Side-chain recognition between a minibinder and RusA

A tryptophan stands on a helix of the crossover junction endodeoxyribonuclease RusA from Nocardiopsaceae, its broad indole ring set among small side chains, leucines and arginines. This surface is the target of an 89-residue helical minibinder. The structures and binding effects described here all come from computation, and none has been measured.

Target sequence: MTTPTTGRTVIVTLPPKLPLLSSNQRPHWATKARRTRLIRDTAAWTTRALREAPMQRAVVTAVVHPKTNRQFDPDNYHPTAKAALDGVVDAGLLPDDDKRHVIRTSYEAGPKTPEGWRFELRIEEVA

Starting binder sequence: DEDDYTFEELEELWKNGMVRDMLEMFMRRIREEGGDAEAEGRKFYNEMTEQFLEGNLDESDPEQRRIANELRRKFAAELEEIIREFRRQ

Backbone model:
Amino acid sequence: MTTPTTGRTVIVTLPPKLPLLSSNQRPHWATKARRTRLIRDTAAWTTRALREAPMQRAVVTAVVHPKTNRQFDPDNYHPTAKAALDGVVDAGLLPDDDKRHVIRTSYEAGPKTPEGWRFELRIEEVA
Amino acid sequence: DEDDYTFEELEELWKNGMVRDMLEMFMRRIREEGGDAEAEGRKFYNEMTEQFLEGNLDESDPEQRRIANELRRKFAAELEEIIREFRRQ
């Protein structure tokens, strides 16, 4: 086992078929709350399972994998990204998701995953 | 409110959450670190299942409590299957 160095990358990949949140959708407030909690808790346990050492500062990329080739705007998944990042903080990988610790959050469309829409956070440690 | 989860819906969420893969990865990393993978794995799984039930059910409701208890039995059986398979590796 080697000690992590500056530039470490941690990938938190959420399971398929997790009901995600998109700003294009207007679910009932109770449904939104349930999905938010589910995304957050799932991200927290996924992060804990990785057993990565905590980091102080990171650049985060939200990668959204569509089920099909239809065009979409990955930026619309910012509610999912926020919930997932809260889970990463709950797990202790980062102290908080404010600008002192998460320098930038970016959004990308990833390759399609025919099994269903998938969401992941690519977390790159910065000195 | 309008949409309590059914037993089948909770089972589906659990199955799709890839909890087996998470637990197996966690236990392998503990083993690599020289720790007690089975003891830590049981603790990890049990905490995760209780958080799942707490987040999705209201056990003050007798019907929801019956659902939670049935899920606990299924989770316990699943855990023992995963532990047995892990031992063979």

In the starting model, the tryptophan, target W45, is surrounded by binder M22, F44, E47, M48 and Q51. The binder's second helix continues past target A49, L50 and R51, while residues nearer its amino terminus meet target R34 and the target loop from P15 to K17. Each candidate is made from the best design so far, the incumbent, and is compared with it.

The first candidate carries I30->W in the binder's second helix, where the isoleucine rests against target R51. Swap in the tryptophan and the design ends up a far weaker binder in the prediction. The new ring touches target A49 and R51 and donates a hydrogen bond to the A49 backbone, but the binder shifts, and its M22 loses target W45 and T46. The larger side chain probably makes room for itself at the expense of packing elsewhere.

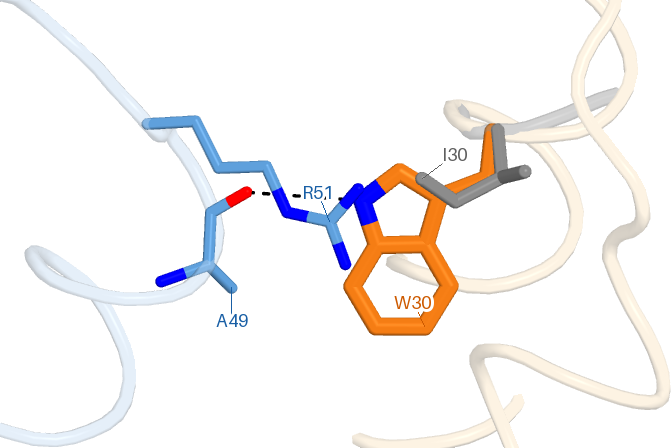
Binder I30->W beside target A49 and R51, with the old binder overlaid on the new pose, the old side chain gray, the new one orange and target residues blue. Dashes in these pictures mark polar contacts in a single prediction; the text counts only contacts that most of the models share.

In the binder's third helix, F44->V replaces a phenylalanine that lies against target W45, R48 and A49. The mutation severely compromises predicted affinity for the target. No reliable bound arrangement emerges, so the valine's contacts are unknown. A short, branched side chain presumably cannot cover the surface that the ring spans.

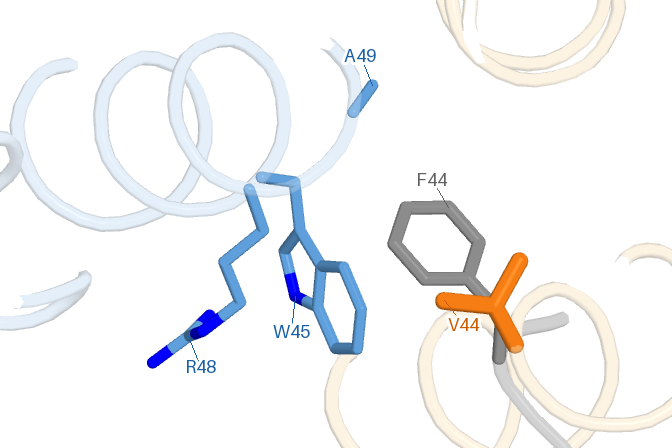
Binder F44->V with target W45, R48 and A49.

The replacement M22->I alters a second-helix methionine that touches target W45 and T46. In this variant, modelled recognition of the target is improved over the incumbent. The isoleucine keeps only the contact with W45, and farther along the helix binder E33 now lies against its salt-bridge partner, target R51. Isoleucine has fewer rotatable bonds than methionine and may give up less freedom on meeting the indole. This candidate becomes the incumbent.

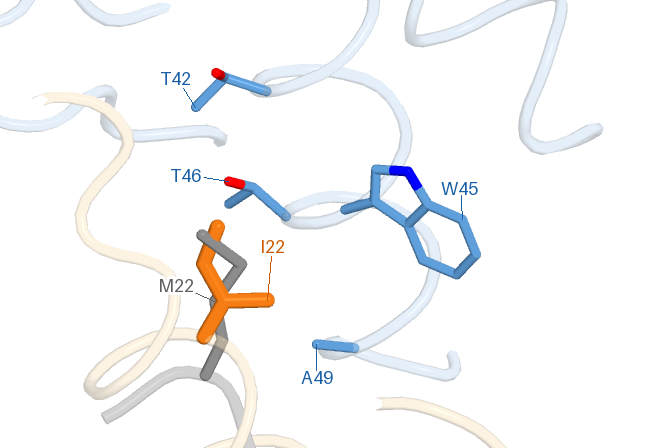
Binder M22->I with target T42, W45, T46 and A49.

One turn along the same helix, M25->W replaces a methionine that covers target A49 and L50. For binding to the target, the change is predicted to be very harmful. The tryptophan finds no lasting partner, and binder F26, F44 and E47 lose their contacts with target R51, A49 and W45, respectively. The spread of these losses suggests that a rigid indole does not fit where the two helices meet.

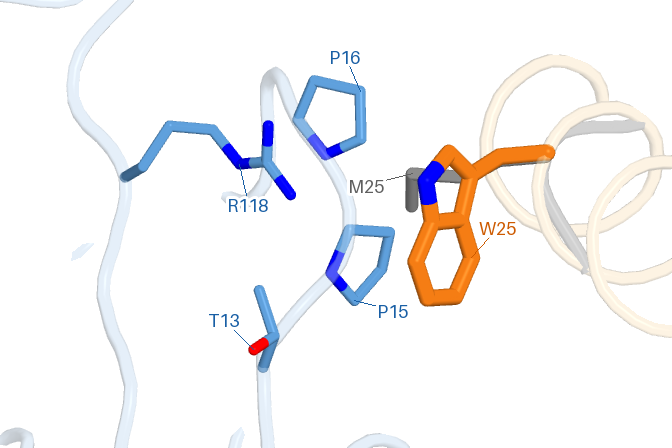
Binder M25->W with target T13, P15, P16 and R118, the old binder overlaid on the new pose.

The next candidate combines F26->L and I30->K. Binder F26 touches target A49 and R51, and binder I30 also touches R51. Swap in both and the computed result is a much weaker binder. The leucine reaches only A49, the lysine holds no steady contact, and binder E33 no longer lies against R51. Removing the ring and bringing a positive charge near an arginine could each be costly, and this candidate cannot separate the two effects.

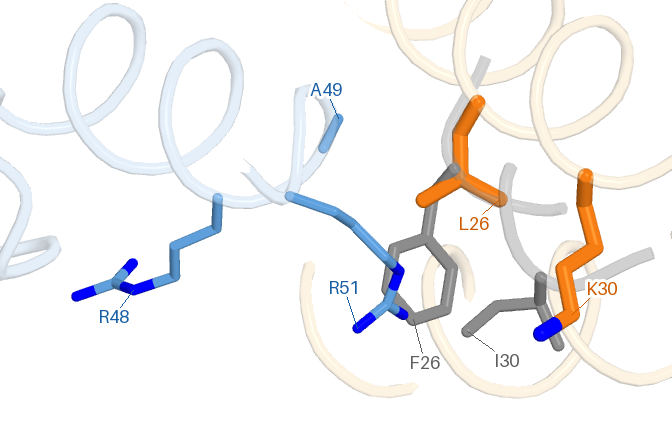
Binder F26->L and I30->K with target R48, A49 and R51.

Two binder loop positions change together in D3->E and M18->E. In the incumbent, D3 has a backbone hydrogen bond with target R34, and M18 leans on target P15. The double mutation boosts predicted affinity for the target. Binder E18 keeps the P15 contact and adds a salt bridge to target R118, whereas E3 only grazes the target. Salt bridges also appear from binder E47 to target R48 and from binder E54 to target R37. Better charge pairing with this arginine-rich surface is a plausible explanation, though neither replacement can be credited alone. Both pass into the new incumbent.

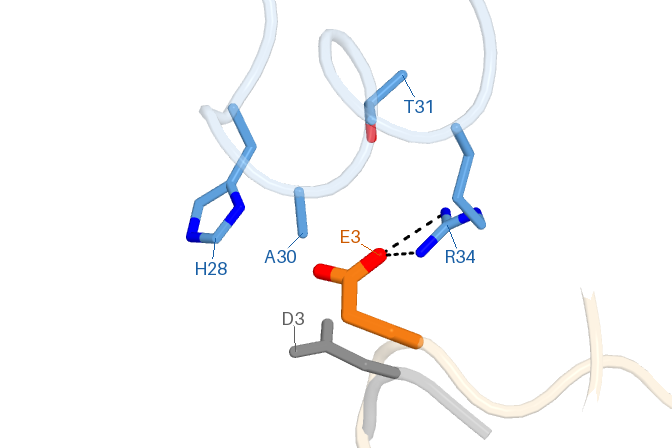
Binder D3->E with target H28, A30, T31 and R34.

Near the binder's amino terminus, Y5->W enlarges a loop residue that lies against target R34. In the Y5->W variant, predicted recognition is about equal to that of the incumbent. The tryptophan meets the same arginine, and its extra surface apparently adds nothing useful. The tyrosine stays.

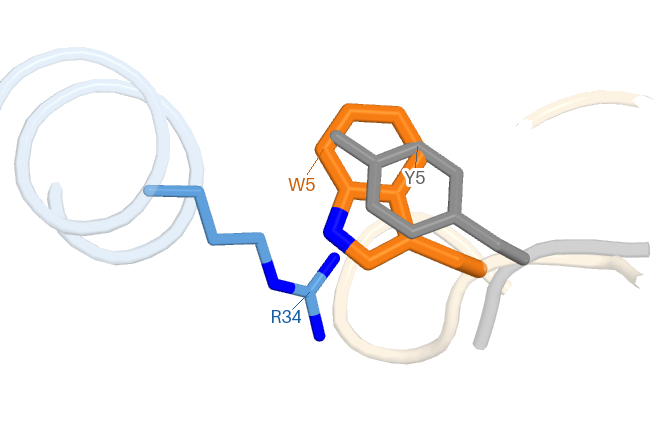
Binder Y5->W with target R34.

The replacement F26->L now comes alone, removing the binder ring that touches target A49 and R51. For modelled binding, it is highly detrimental. The binder takes up no dependable position on the target, which leaves no new contacts to inspect. Since leucine is also hydrophobic, the position seems to need something more particular, perhaps the reach or the flat face of phenylalanine.

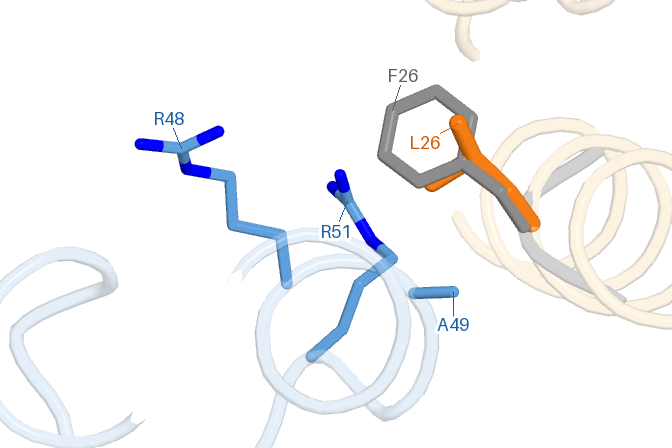
Binder F26->L with target R48, A49 and R51.

With E3->M, a nonpolar chain replaces a binder glutamate that only brushes target H28, A30, T31 and R34. Swap in the methionine and the design is expected to bind much like the incumbent. The new residue settles against target A30 and R34 and makes a backbone hydrogen bond with R34. Contacts made by a chain end may barely repay the cost of ordering it. The incumbent keeps E3.

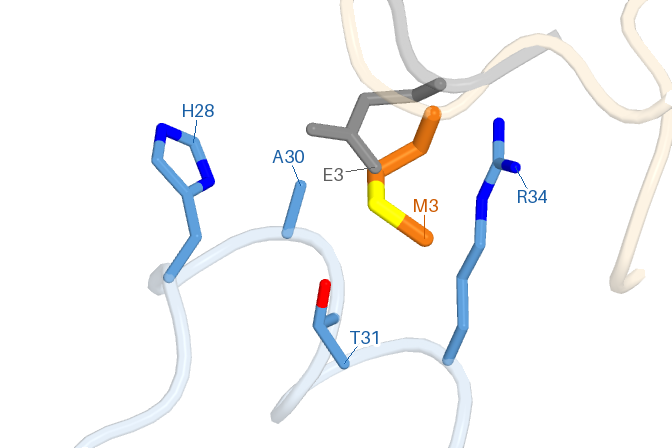
Binder E3->M with target H28, A30, T31 and R34.

Another candidate, F26->I, puts a beta-branched side chain in place of the binder ring beside target A49 and R51. The mutation sharply reduces computed affinity. As with leucine alone, no trustworthy bound arrangement is found. That both aliphatic residues fare so badly supports a role for the aromatic ring, which can offer a broad face to an arginine side chain.

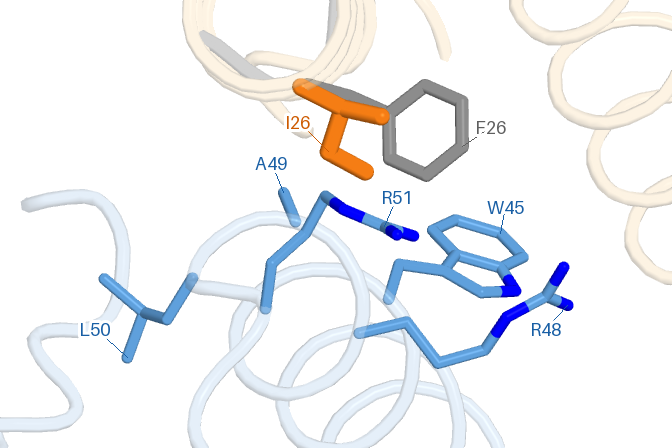
Binder F26->I with target W45, R48, A49, L50 and R51, the variant overlaid on the earlier design's pose.

The replacement Y5->S removes the binder ring that rests on target R34. In this variant, recognition of the target is predicted to remain roughly level with the incumbent's. The serine has no persistent contact with the target. Because enlarging the ring and removing it both make little difference, this contact probably contributes little, and the incumbent is unchanged.

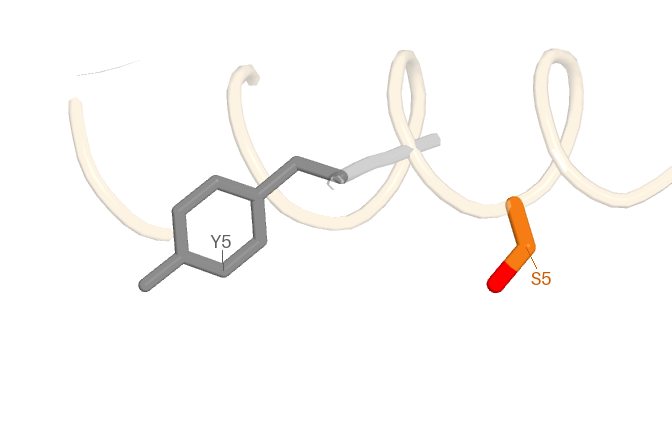
Binder Y5->S, with the old binder overlaid on the new pose and no target residue near enough to be drawn.

In the second helix, M25->I exchanges the binder methionine spanning target A49 and L50 for a branched residue of similar volume. For binding to the target, this is very damaging in the model. The isoleucine keeps A49 but misses L50, and the salt bridges from binder E18 to target R118 and from binder E54 to target R37 disappear. Taken with the tryptophan result, this suggests a need for a long, slender, flexible chain. The same exchange that suits binder position 22 is unsuitable just one turn away.

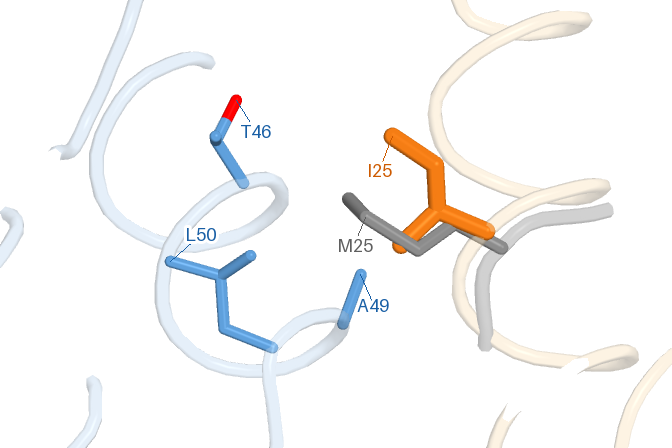
Binder M25->I with target T46, A49 and L50.

The replacement R29->K concerns a second-helix arginine that lies along target L50 and R51 and donates a hydrogen bond to the L50 backbone. Swap in lysine and predicted binding ends up about where it was. The lysine lies along both residues without making the hydrogen bond, so the long chain may matter more than that bond. The arginine is retained.

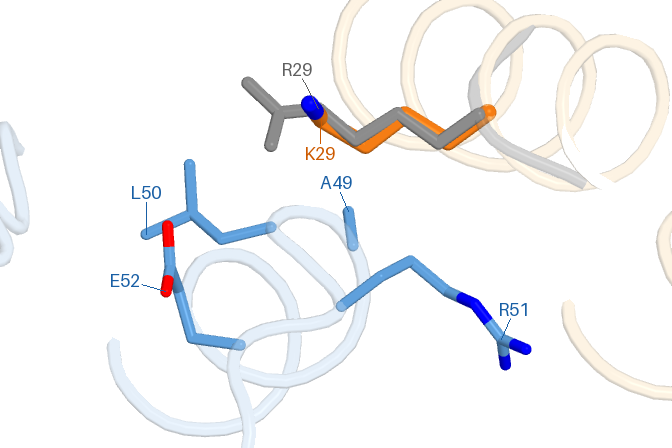
Binder R29->K with target A49, L50, R51 and E52.

At the end of the binder's first helix, G17->S adds a small polar side chain where glycine makes only glancing contact with target P15 and T42. The mutation leaves computed affinity essentially intact. The serine skims target P15, L18, L38 and T42, and seems too short to engage any of them firmly. It is not carried forward.

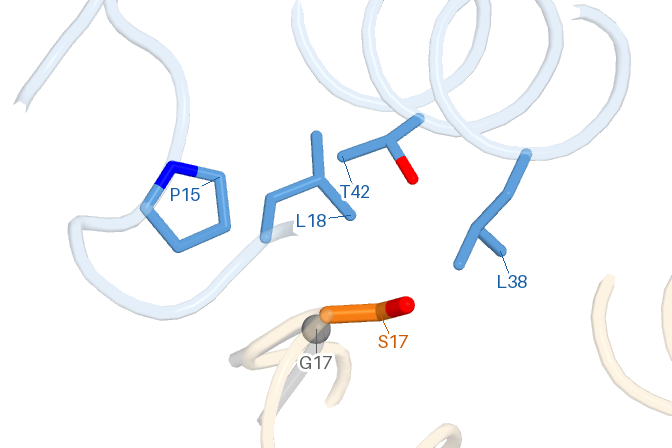
Binder G17->S with target P15, L18, L38 and T42.

The same glycine, scarcely in touch with target P15 and T42, gives way to a larger nonpolar residue in G17->L. In this variant, predicted recognition is better than in the incumbent. The leucine fits against target L38 and W45, while binder L13 gains a contact with L38 and binder W14 with W45. It probably fills a vacant hydrophobic space and helps seat the first helix on the target. This candidate becomes the incumbent.

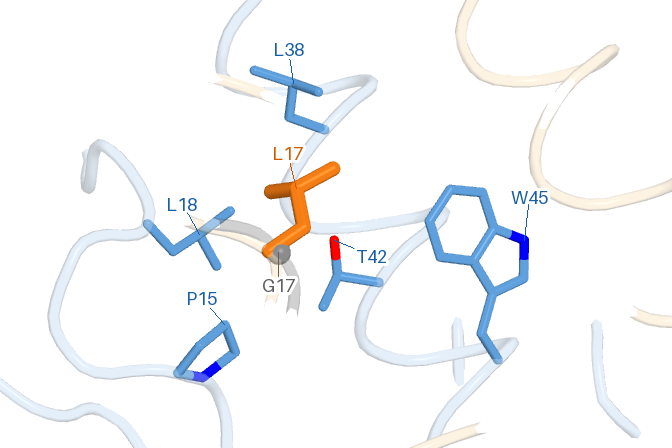
Binder G17->L with target P15, L18, L38, T42 and W45.

With R29->H, a compact ring replaces the binder arginine that runs along target L50 and R51 and bonds to the L50 backbone. For binding, the predicted effect is severely harmful. The binder adopts a different pose, in which the histidine touches target P19. Since lysine is tolerated here, histidine probably lacks the necessary length, a dependable positive charge, or both.

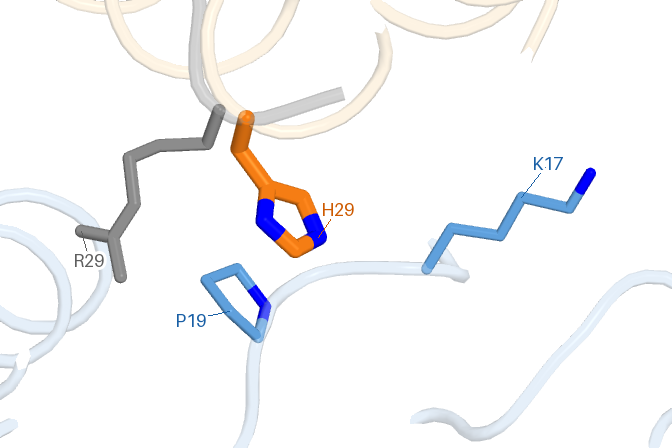
Binder R29->H with target K17 and P19, the old binder overlaid on the new pose.

The pair L17->H and E33->K changes two separate parts of the interface. Binder L17 touches target L38 and W45, and binder E33, in the second helix, lies against target R51 and forms a salt bridge with it. Swap in both and the design is predicted to bind far more weakly. The histidine keeps the leucine's partners and adds a hydrogen bond to target T42, but the lysine has no stable contact and binder F52 loses target L38. Charge reversal beside R51 is a likely cause, although a polar ring in the leucine's place may also contribute.

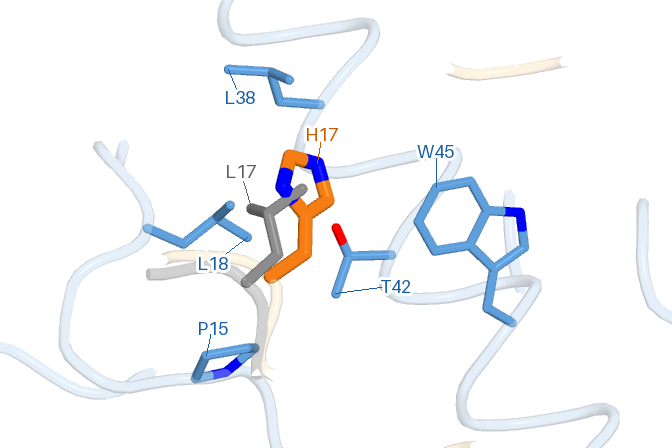
Binder L17->H with target P15, L18, L38, T42 and W45.

The best design overall is the incumbent established by G17->L, which also carries M22->I, D3->E and M18->E. It is predicted to bind far better than the starting design, and its interface is modelled with confidence.

Final binder sequence: DEEDYTFEELEELWKNLEVRDILEMFMRRIREEGGDAEAEGRKFYNEMTEQFLEGNLDESDPEQRRIANELRRKFAAELEEIIREFRRQ

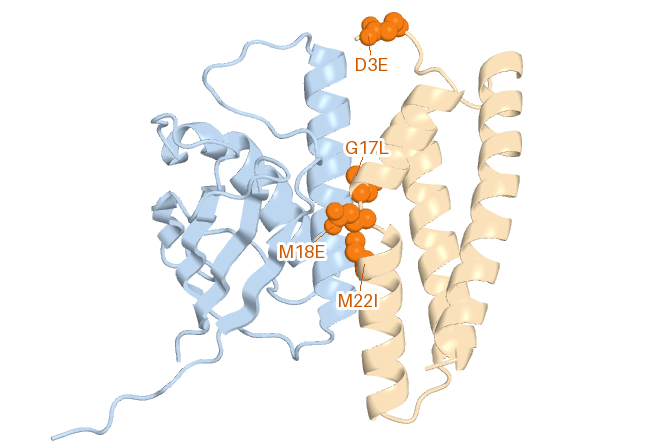
The whole final complex, with the target pale blue, the binder pale orange and the side chains that differ from the start shown as orange spheres.

The predictions favor a binder that encloses target W45 in nonpolar side chains. Leucine at binder position 17 reaches both W45 and target L38, isoleucine serves better than methionine at 22, and phenylalanine serves far better than valine at 44. Against target A49, L50 and R51, shape appears to matter as much as hydrophobicity: the preferred binder residues are a flexible methionine at 25, an aromatic phenylalanine at 26, a long arginine or lysine at 29 and a compact isoleucine at 30.

Around this core, the favored design sets glutamates at binder positions 18, 33, 47 and 54 opposite target R118, R51, R48 and R37, although no candidate isolates any one of these pairs. Binder positions 3 and 5 tolerate the varied side chains tried there. The predictions argue against tryptophan at 25 or 30, branched aliphatic residues in place of M25, F26 or F44, and histidine at 29. Less certainly, since the evidence comes from paired replacements, they also discourage lysine at binder positions 30 and 33, beside target R51.